# Fitting a minibinder to the strands of a ChsH2 OB-fold domain

The target is a ChsH2 C-terminal OB-fold domain-containing protein from Actinomycetes. Its site spreads across β-strands and neighboring loops, mixing nonpolar side chains with charged groups and backbone atoms that need hydrogen-bond partners. The chemical problem for a 72-residue minibinder is to cover the greasy surface without stranding the polar groups.

Target sequence: MSEQKVSRLGPWVERPFPPLLPEIVPFWEGLRRHEFRLVKCRRCGACYYPYTVCVRHADIPDFDEMEWAPTSGRGTVFAHLTVHKVVDPAFQPDLPYVLALIELDEGPLFATRIVDCDPQDVRIGRRAAVKYHDVPGQDRTLPFFVLQD

Starting binder: GKLYFLWFALSGADPKSLKKLFKKYIKYAKKSDDPEIQKNLKRIKDWYKEVFGEDFDDDDDDLDDYDVSFNQ

Predicted structure:
């Protein structure tokens, strides 16, 4: 009796983790606290991902006008596809999985995986929210998304 | 540059699969006569450049050796 709820997390298999650059440390720290942080302009409130100055006021690069702020972790499916085949064995237990671009309520596009669903339920315009995955035995948290209703 | 963010955001997803997501969506958007999808085309192309550090190549043949499907 195999359940074909695709785009799920299989048993966790160790896999590469991207290098932790200093300018994105607050994003990662937020995830460990189950906060979805974006870089936000202090003047106008515009949010950006991953790390930039405000394009509405950025005459000169001025990160003093930018702060990391907790945000909703919610958005709308902007684009998606289902991956059926990968070369890296660490990701094979997750197949098939859905890659998606989420238009966050705060404006930025965010690339992630939509989990815990049948891929055929993923459609442009569906609501989605962050699901924080605390990696077992590690001090890391990953920002998957799930469909909302 | 920003591929490590995408890799992280995808929670270990293959970076080639993410680039393919952009390419598949852009091809879909170019064929669509839906004005809303056409408005998003400029936005997704700008984001492609921000993410990968290169302009999207409209003449690029697809990297179709990945086995993917697209639900409309």
């Amino acid at each position: 009796m195999s359940e074909q709820k695709v785009s799920r997390l299989g048993p966790w298999v160790e896999r590469p983790f991207p290098p932790l650059l200093p300018e994105i440390v607050p994003f990662w720290e937020g995830l460990r606290r189950h906060e979805f942080r974006l870089v936000k302009c202090r003047r106008c409130g515009a949010c950006y991902y991953p790390y930039t100055v405000c394009v509405r006021h950025a005459d000169i690069p001025d990160f003093d006008e930018m702060e990391w702020a907790p945000t909703s972790g919610r958005g709308t499916v902007f684009a998606h596809l289902t991956v059926h085949k990968v070369v890296d064995p660490a990701f094979q237990p997750d197949l098939p999985y859905v890659l998606a671009l989420i238009e966050l309520d705060e404006g930025p596009l965010f690339a992630t995986r939509i989990v815990d669903c049948d891929p055929q339920d993923v459609r442009i315009g569906r609501r989605a929210a962050v699901k924080y995955h605390d990696v077992p035995g590690q001090d890391r948290t990953l920002p998957f998304f799930v469909l909302q209703d | 540059g920003k591929l490590y963010f995408l890799w992280f955001a995808l929670s270990g997803a293959d970076p080639k699969s993410l680039k393919k997501l952009f390419k598949k969506y852009i091809k879909y958007a170019k064929k669509s006569d839906d004005p809303e999808i056409q408005k998003n085309l400029k936005r997704i192309k700008d984001w492609y450049k921000e993410v990968f550090g290169e302009d999207f190549d409209d003449d690029d043949d697809d990297l179709d050796d990945y086995d993917v499907s697209f639900n409309q």

All structures here are computer models, and the binding effects are predicted from their interfaces, not measured. Mutations are always in the binder, the residues they contact belong to the target, and each mutant is built on and compared with the best design so far.

## Helix 3 and the binder's loops

The first mutant is K2G+D14Q+R43V. Lys2 has no stable partner and Asp14 grazes target Tyr97, while Arg43 forms a salt bridge with Glu103 and a hydrogen bond to the Gly107 backbone. Predicted binding is weaker, and the binder cannot be placed reliably. Valine can make neither polar interaction, a plausible cause, though it is not tested alone.

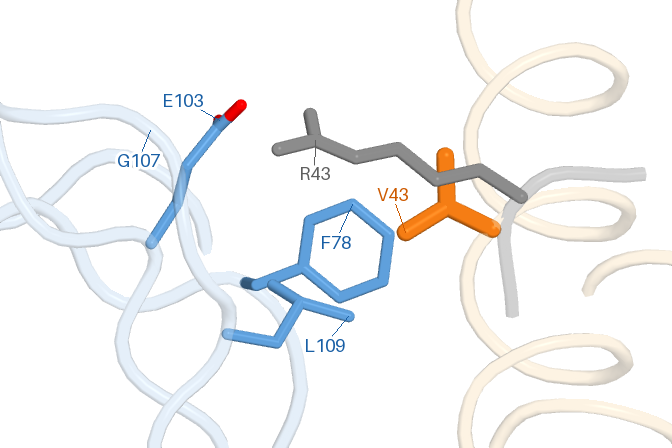
R43V, laid onto the earlier pose near target Phe78, Glu103, Gly107 and Leu109, with the old side chain gray, the new one orange and target residues blue. Here and below, any dashes link polar atoms that lie close in one sampled model; only those that persist from model to model count as bonds in the text.

F8W+Y28F+R43Q changes Arg43 along with two aromatics that brush target Pro18 and Ile124, respectively. The calculation disfavors it. The binder moves, neither new ring finds a lasting contact, and Gln43 hydrogen-bonds to the target's Tyr49 backbone. Losing the charge pair may release helix 3 from its position.

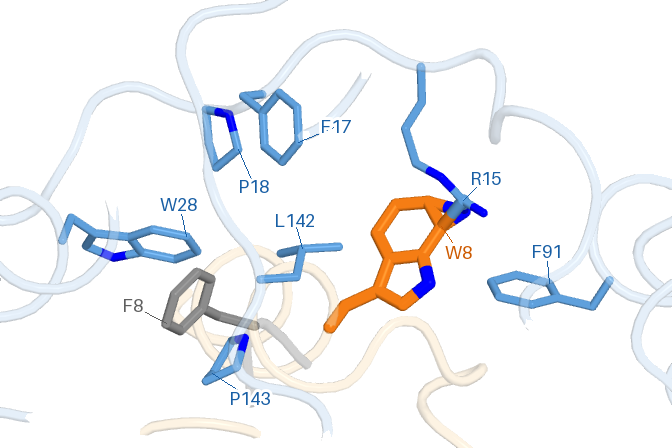
F8W near target Arg15, Phe17, Pro18 and Trp28.

In G12W+Y25D+D67T, Gly12 starts in light contact with target Arg15 and Phe91. Tyr25 lies against Phe78, Ala79 and Ile124, and Asp67 pairs backbones with His84. The combination is expected to hurt. No dependable pose emerges; either bulk at 12 or a charge facing the nonpolar patch at 25 could be responsible.

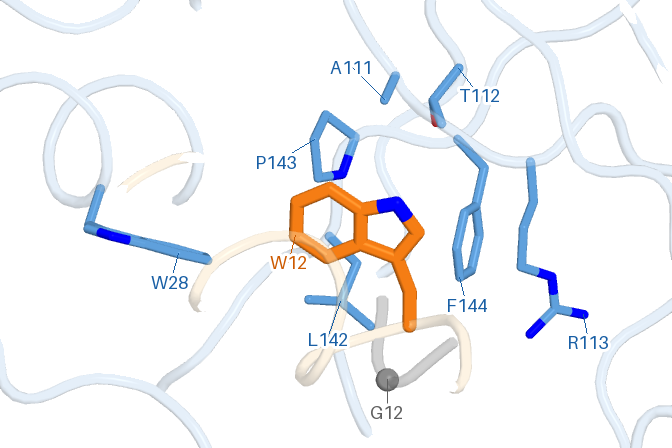
G12W near target Trp28, Ala111, Arg113 and Phe144.

G12W+N40M+R43H alters the same glycine, the salt-bridging arginine and Asn40, which rests on target Phe78. Predicted binding again weakens, with the placement uncertain. Histidine is shorter than arginine and mostly neutral, but its effect cannot be separated from the others.

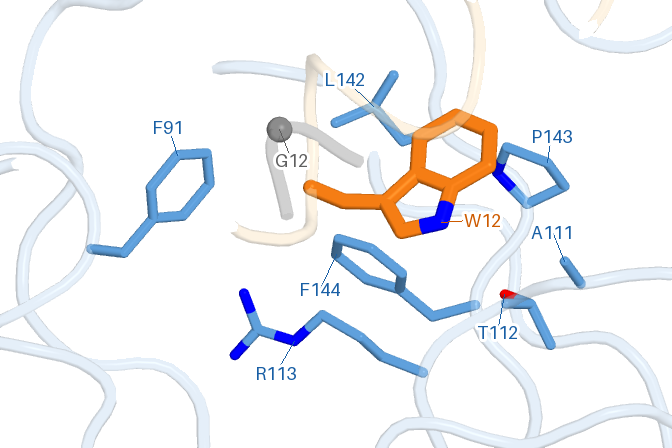
G12W near target Phe91, Arg113, Leu142 and Phe144.

Next comes W47F+E50Y+S69V. Trp47 covers target Leu101 and Leu109, Glu50 has no regular partner, and Ser69 pairs backbones with Thr82 and hydrogen-bonds to His84. This mutant is disfavored and yields no trustworthy pose. A smaller ring and a missing hydroxyl may both contribute.

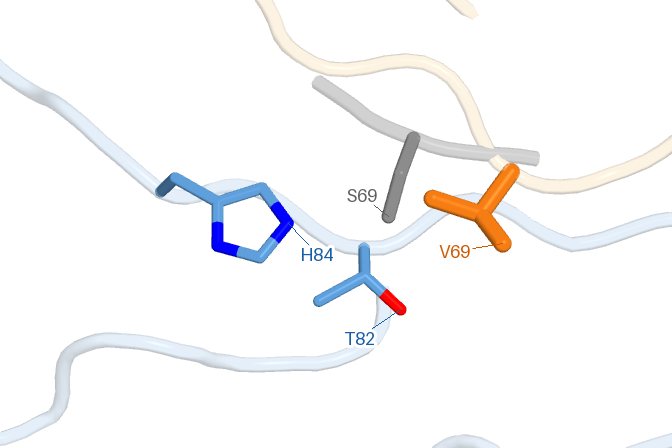
S69V, laid onto the earlier pose beside target Thr82 and His84.

## Helices 1 and 2 and the aromatic contacts

W7Y replaces a helix 1 tryptophan that has no consistent target contact. Predicted binding is essentially unchanged. Tyr7 reaches target Ile24, apparently to little effect, and the starting design remains the best design so far.

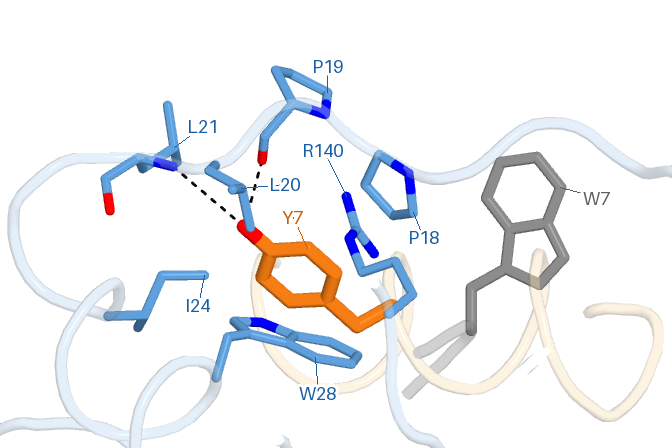
W7Y near target Pro18, Leu21, Ile24 and Trp28.

S17I changes a helix 2 serine that skims target Leu81, Val83, Tyr97 and Leu99. Predicted binding is far stronger, and the mutation is carried forward. Yet Ile17 makes no persistent target contact. The binder settles differently: its Lys2 meets target Glu23 and its Leu6 meets Phe110 and Pro143, while its Leu21 leaves His80, Ala100 and Leu101. The benefit seems indirect, perhaps through the binder's own packing.

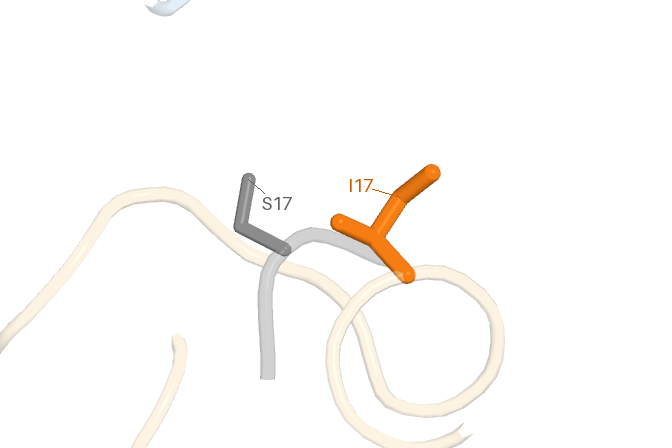
S17I, with the old binder laid onto the new pose and no target residue close enough to draw.

W47F now appears alone, with Trp47 spanning target Leu101, Leu109 and Ala111. It is expected to hurt. Phe47 keeps the leucines but loses Ala111, suggesting that this patch needs the reach of the larger indole.

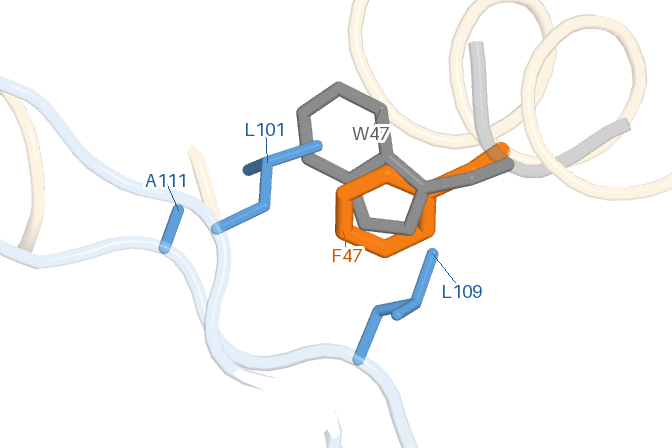
W47F against target Leu101, Leu109 and Ala111.

A13F+D14N+L18M involves two loop residues without stable partners and Leu18, which just reaches target Leu99. The calculation favors it, making it the best design so far. Phe13 lies against target Val83, Val86 and Leu99, Met18 engages Leu99 more fully, and Asn14 stays unengaged. Added nonpolar burial probably outweighs the contacts that binder Asp65 and Tyr66 give up, although no mutation can be credited individually.

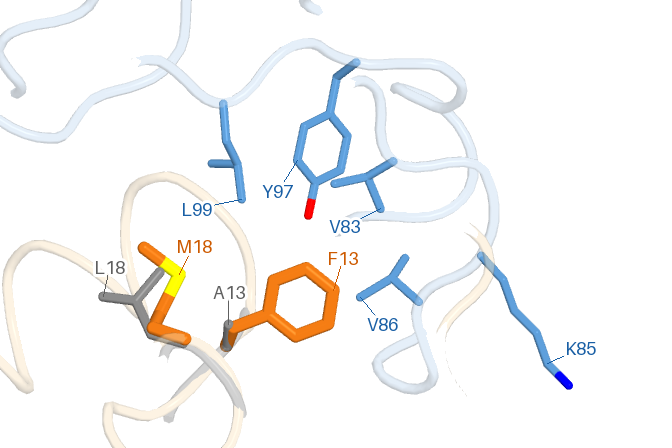
A13F and L18M near target Val83, Val86, Tyr97 and Leu99.

F70W enlarges a ring in the binder's tail that rests on target Leu81. Predicted binding is much weaker. Trp70 sits against His80 and Ile124 instead, and the binder repositions, losing contacts at its Lys2, Phe5 and Leu6. Accommodating the indole may pull the other end of the interface out of place.

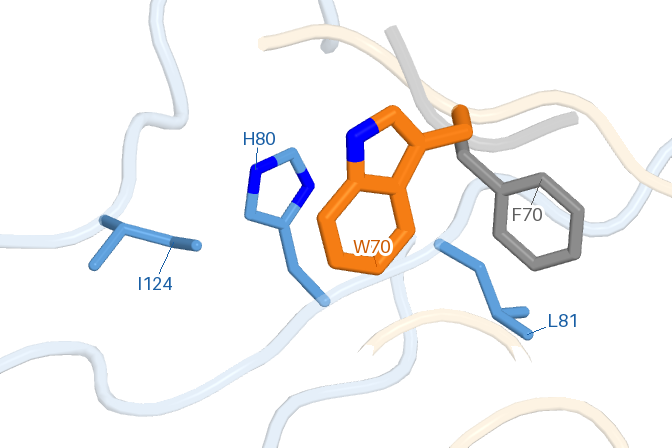
F70W near target His80, Leu81 and Ile124.

## The end of helix 1 and the Phe78 patch

In S11D+L21V+I44D, Ser11 starts against target Tyr97, hydrogen-bonding to it through the binder backbone. Leu21 grazes Leu81 and Leu99, and Ile44 covers Phe78 and Leu101. The mutant is strongly disfavored, with no reliable placement. Burying a carboxylate at 44 is a likely cost, and Asp11 could also repel nearby target Asp88.

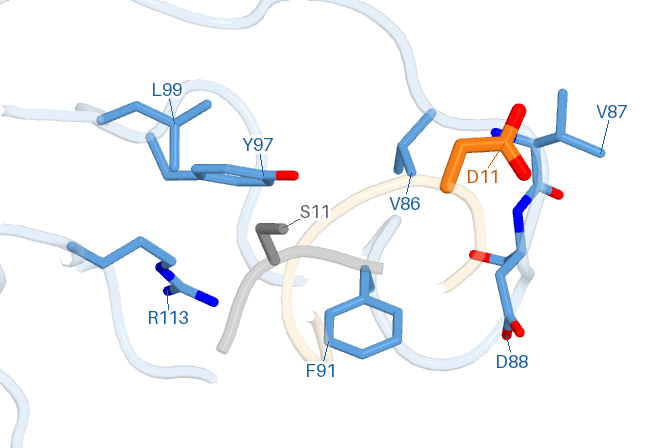
S11D, laid onto the earlier pose near target Asp88, Phe91, Tyr97 and Arg113.

G12M adds a side chain where glycine lightly contacts target Val86 and Phe91. Predicted binding weakens. Met12 only brushes Phe91 and Arg113, and the binder moves, taking its Lys2 and Phe5 away from partners. As the tryptophan mutants also suggest, this turn may need glycine's small size or backbone freedom.

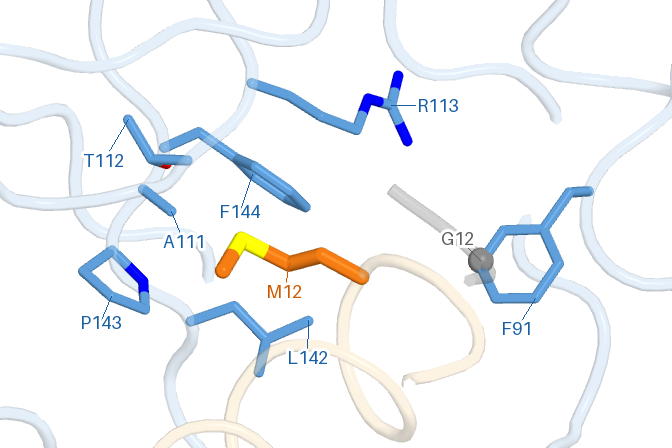
G12M near target Phe91, Arg113 and Leu142, with the old binder laid onto the new pose.

N40R replaces an asparagine that touches target Phe78 and hydrogen-bonds to its backbone. The calculation is about neutral, so Asn40 stays. Arg40 contacts Phe78 and Ile124, but the hydrogen bond goes and binder Glu36 leaves Ile124, which looks like an even trade.

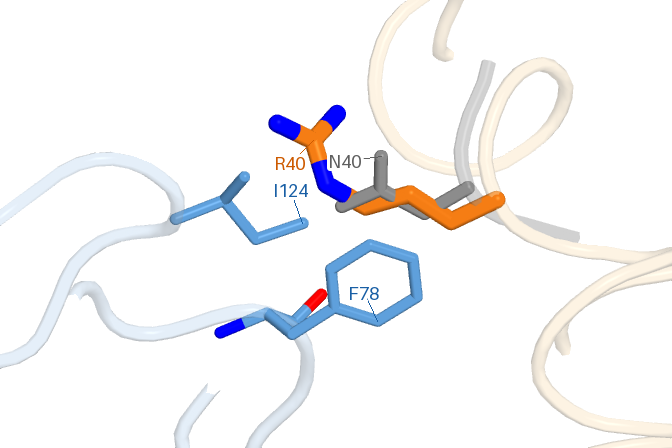
N40R beside target Phe78 and Ile124.

S11I changes only the serine beside target Tyr97. This is expected to hurt. Ile11 contacts Ala111 and Thr112 in an altered pose, where binder Lys2, Phe5 and Leu6 lose interactions. A larger residue here may dislodge helix 1.

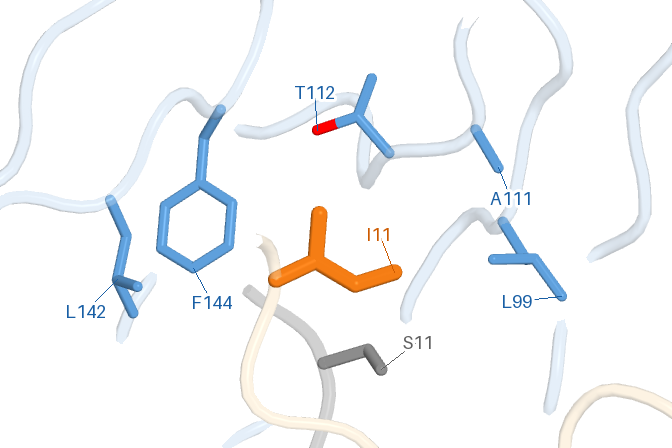
S11I near target Leu99, Ala111 and Thr112, with the old binder laid onto the new pose.

L10G+S11Q+S69E changes that serine, the Ser69 bonded to target Thr82 and His84, and Leu10, which nestles against Thr112, Pro143 and Phe144 while its backbone hydrogen-bonds to Arg113. Predicted binding is weaker. Glu69 preserves both hydrogen bonds and Gln11 makes one to Tyr97, but the binder shifts and Gly10 merely grazes Arg15 and Phe91. The missing leucine side chain is a reasonable suspect.

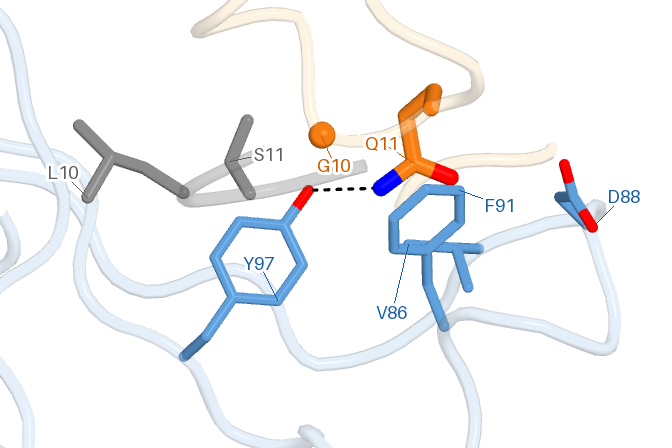
L10G and S11Q near target Val86, Asp88, Phe91 and Tyr97, with the old binder laid onto the new pose.

F8M+I44V+V68L keeps three positions nonpolar. Phe8 skims target Asp88 and Phe91, Ile44 covers Phe78 and Leu101, and Val68 lies along Leu81, Thr82 and Val83. Predicted binding hardly changes, and the mutant is set aside. Met8 stays peripheral, Val44 keeps both partners, Leu68 retains only Val83, and binder Phe13 gains Tyr97. These positions seem to tolerate conservative swaps, at least together.

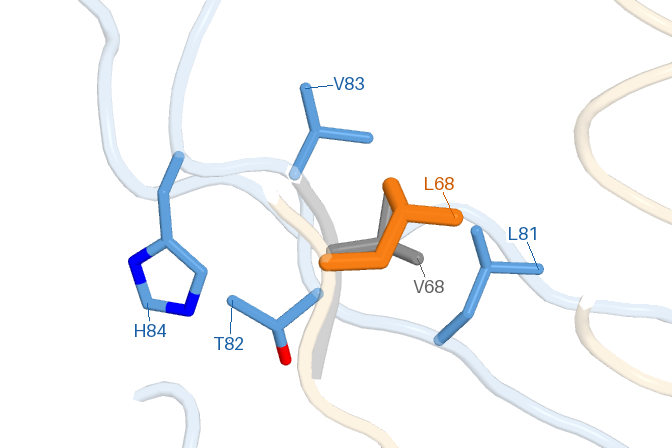
V68L alongside target Leu81, Thr82, Val83 and His84.

## Along helix 1

L10Y replaces the leucine seated against target Thr112, Pro143 and Phe144. It is expected to hurt badly. Tyr10 meets Trp12, Arg15 and Leu142 instead, and the rearranged binder loses contacts at its Lys2 and Phe5. Together with the glycine mutant, this suggests a pocket suited to a medium aliphatic side chain.

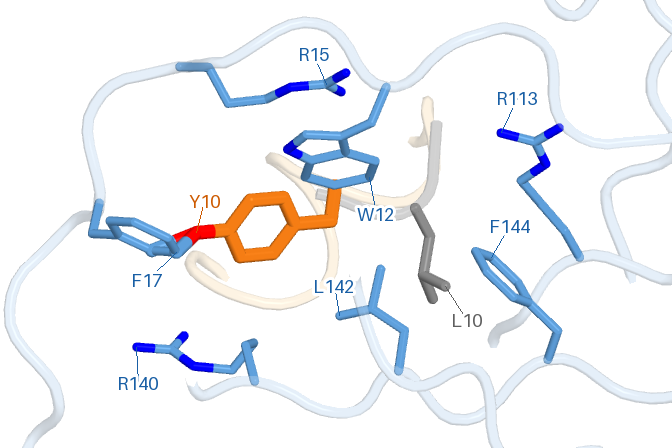
L10Y near target Trp12, Arg15, Leu142 and Phe144.

K2T+W7L+W47V shrinks three side chains. Lys2 touches target Glu23 and Pro50 and hydrogen-bonds to the Tyr51 backbone, Trp7 contacts Ala111, and Trp47 spans Leu101, Leu109 and Ala111. The calculation strongly disfavors it. Thr2 touches Ile24 and Pro50 without the hydrogen bond, Leu7 keeps Ala111, and Val47 scarcely reaches Leu109. Lost coverage at 47 fits the W47F result, though binder Phe5 and Ala9 also lose contacts.

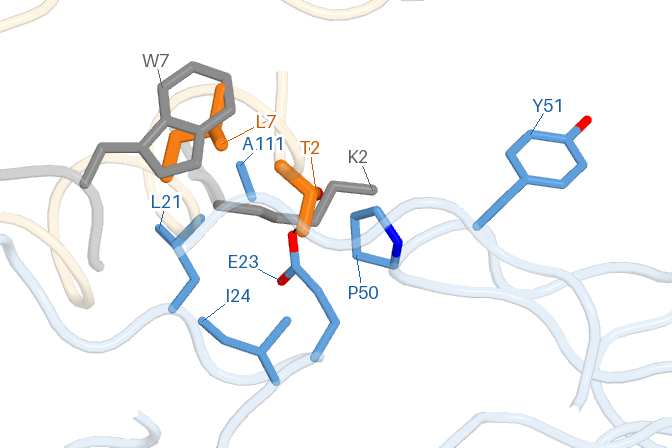
K2T and W7L near target Glu23, Ile24, Pro50, Tyr51 and Ala111.

## What this target wants from a binder

The best design overall carries A13F+D14N+S17I+L18M. Its modelled interface is confident, and its predicted binding is far stronger than that of the starting design.

Final binder: GKLYFLWFALSGFNPKIMKKLFKKYIKYAKKSDDPEIQKNLKRIKDWYKEVFGEDFDDDDDDLDDYDVSFNQ

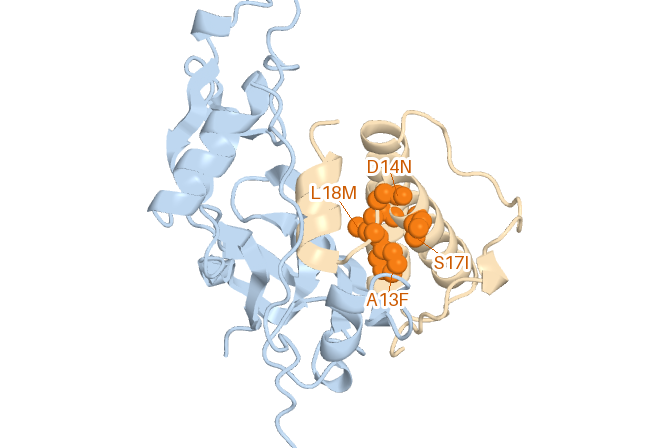
The final complex, with the target pale blue, the binder pale orange and side chains that differ from the start shown as orange spheres.

The predictions favor nonpolar side chains sized to their sites: binder Leu10 against target Thr112, Pro143 and Phe144, Trp47 across Leu101, Leu109 and Ala111, and Phe70 on Leu81. Position 44 appears to suit isoleucine or valine over target Phe78 and Leu101. Binder Phe13 and Met18, favored as part of a group, cover the surface around target Leu99. Ile17 brings the largest predicted gain without a direct contact.

The favored design also keeps polar links from binder Arg43 to target Glu103 and Gly107, from binder Lys2 to target Tyr51, and between the binder's tail backbone and target Thr82 and His84, though none is tested in isolation.

The calculations argue against enlarging binder Ser11 or Gly12, putting bulkier rings at 10 or 70, shrinking Trp47 and, less certainly, placing acids against nonpolar patches. New local contacts tend not to be favored when they cost the binder's N-terminal segment its modelled hold on the target.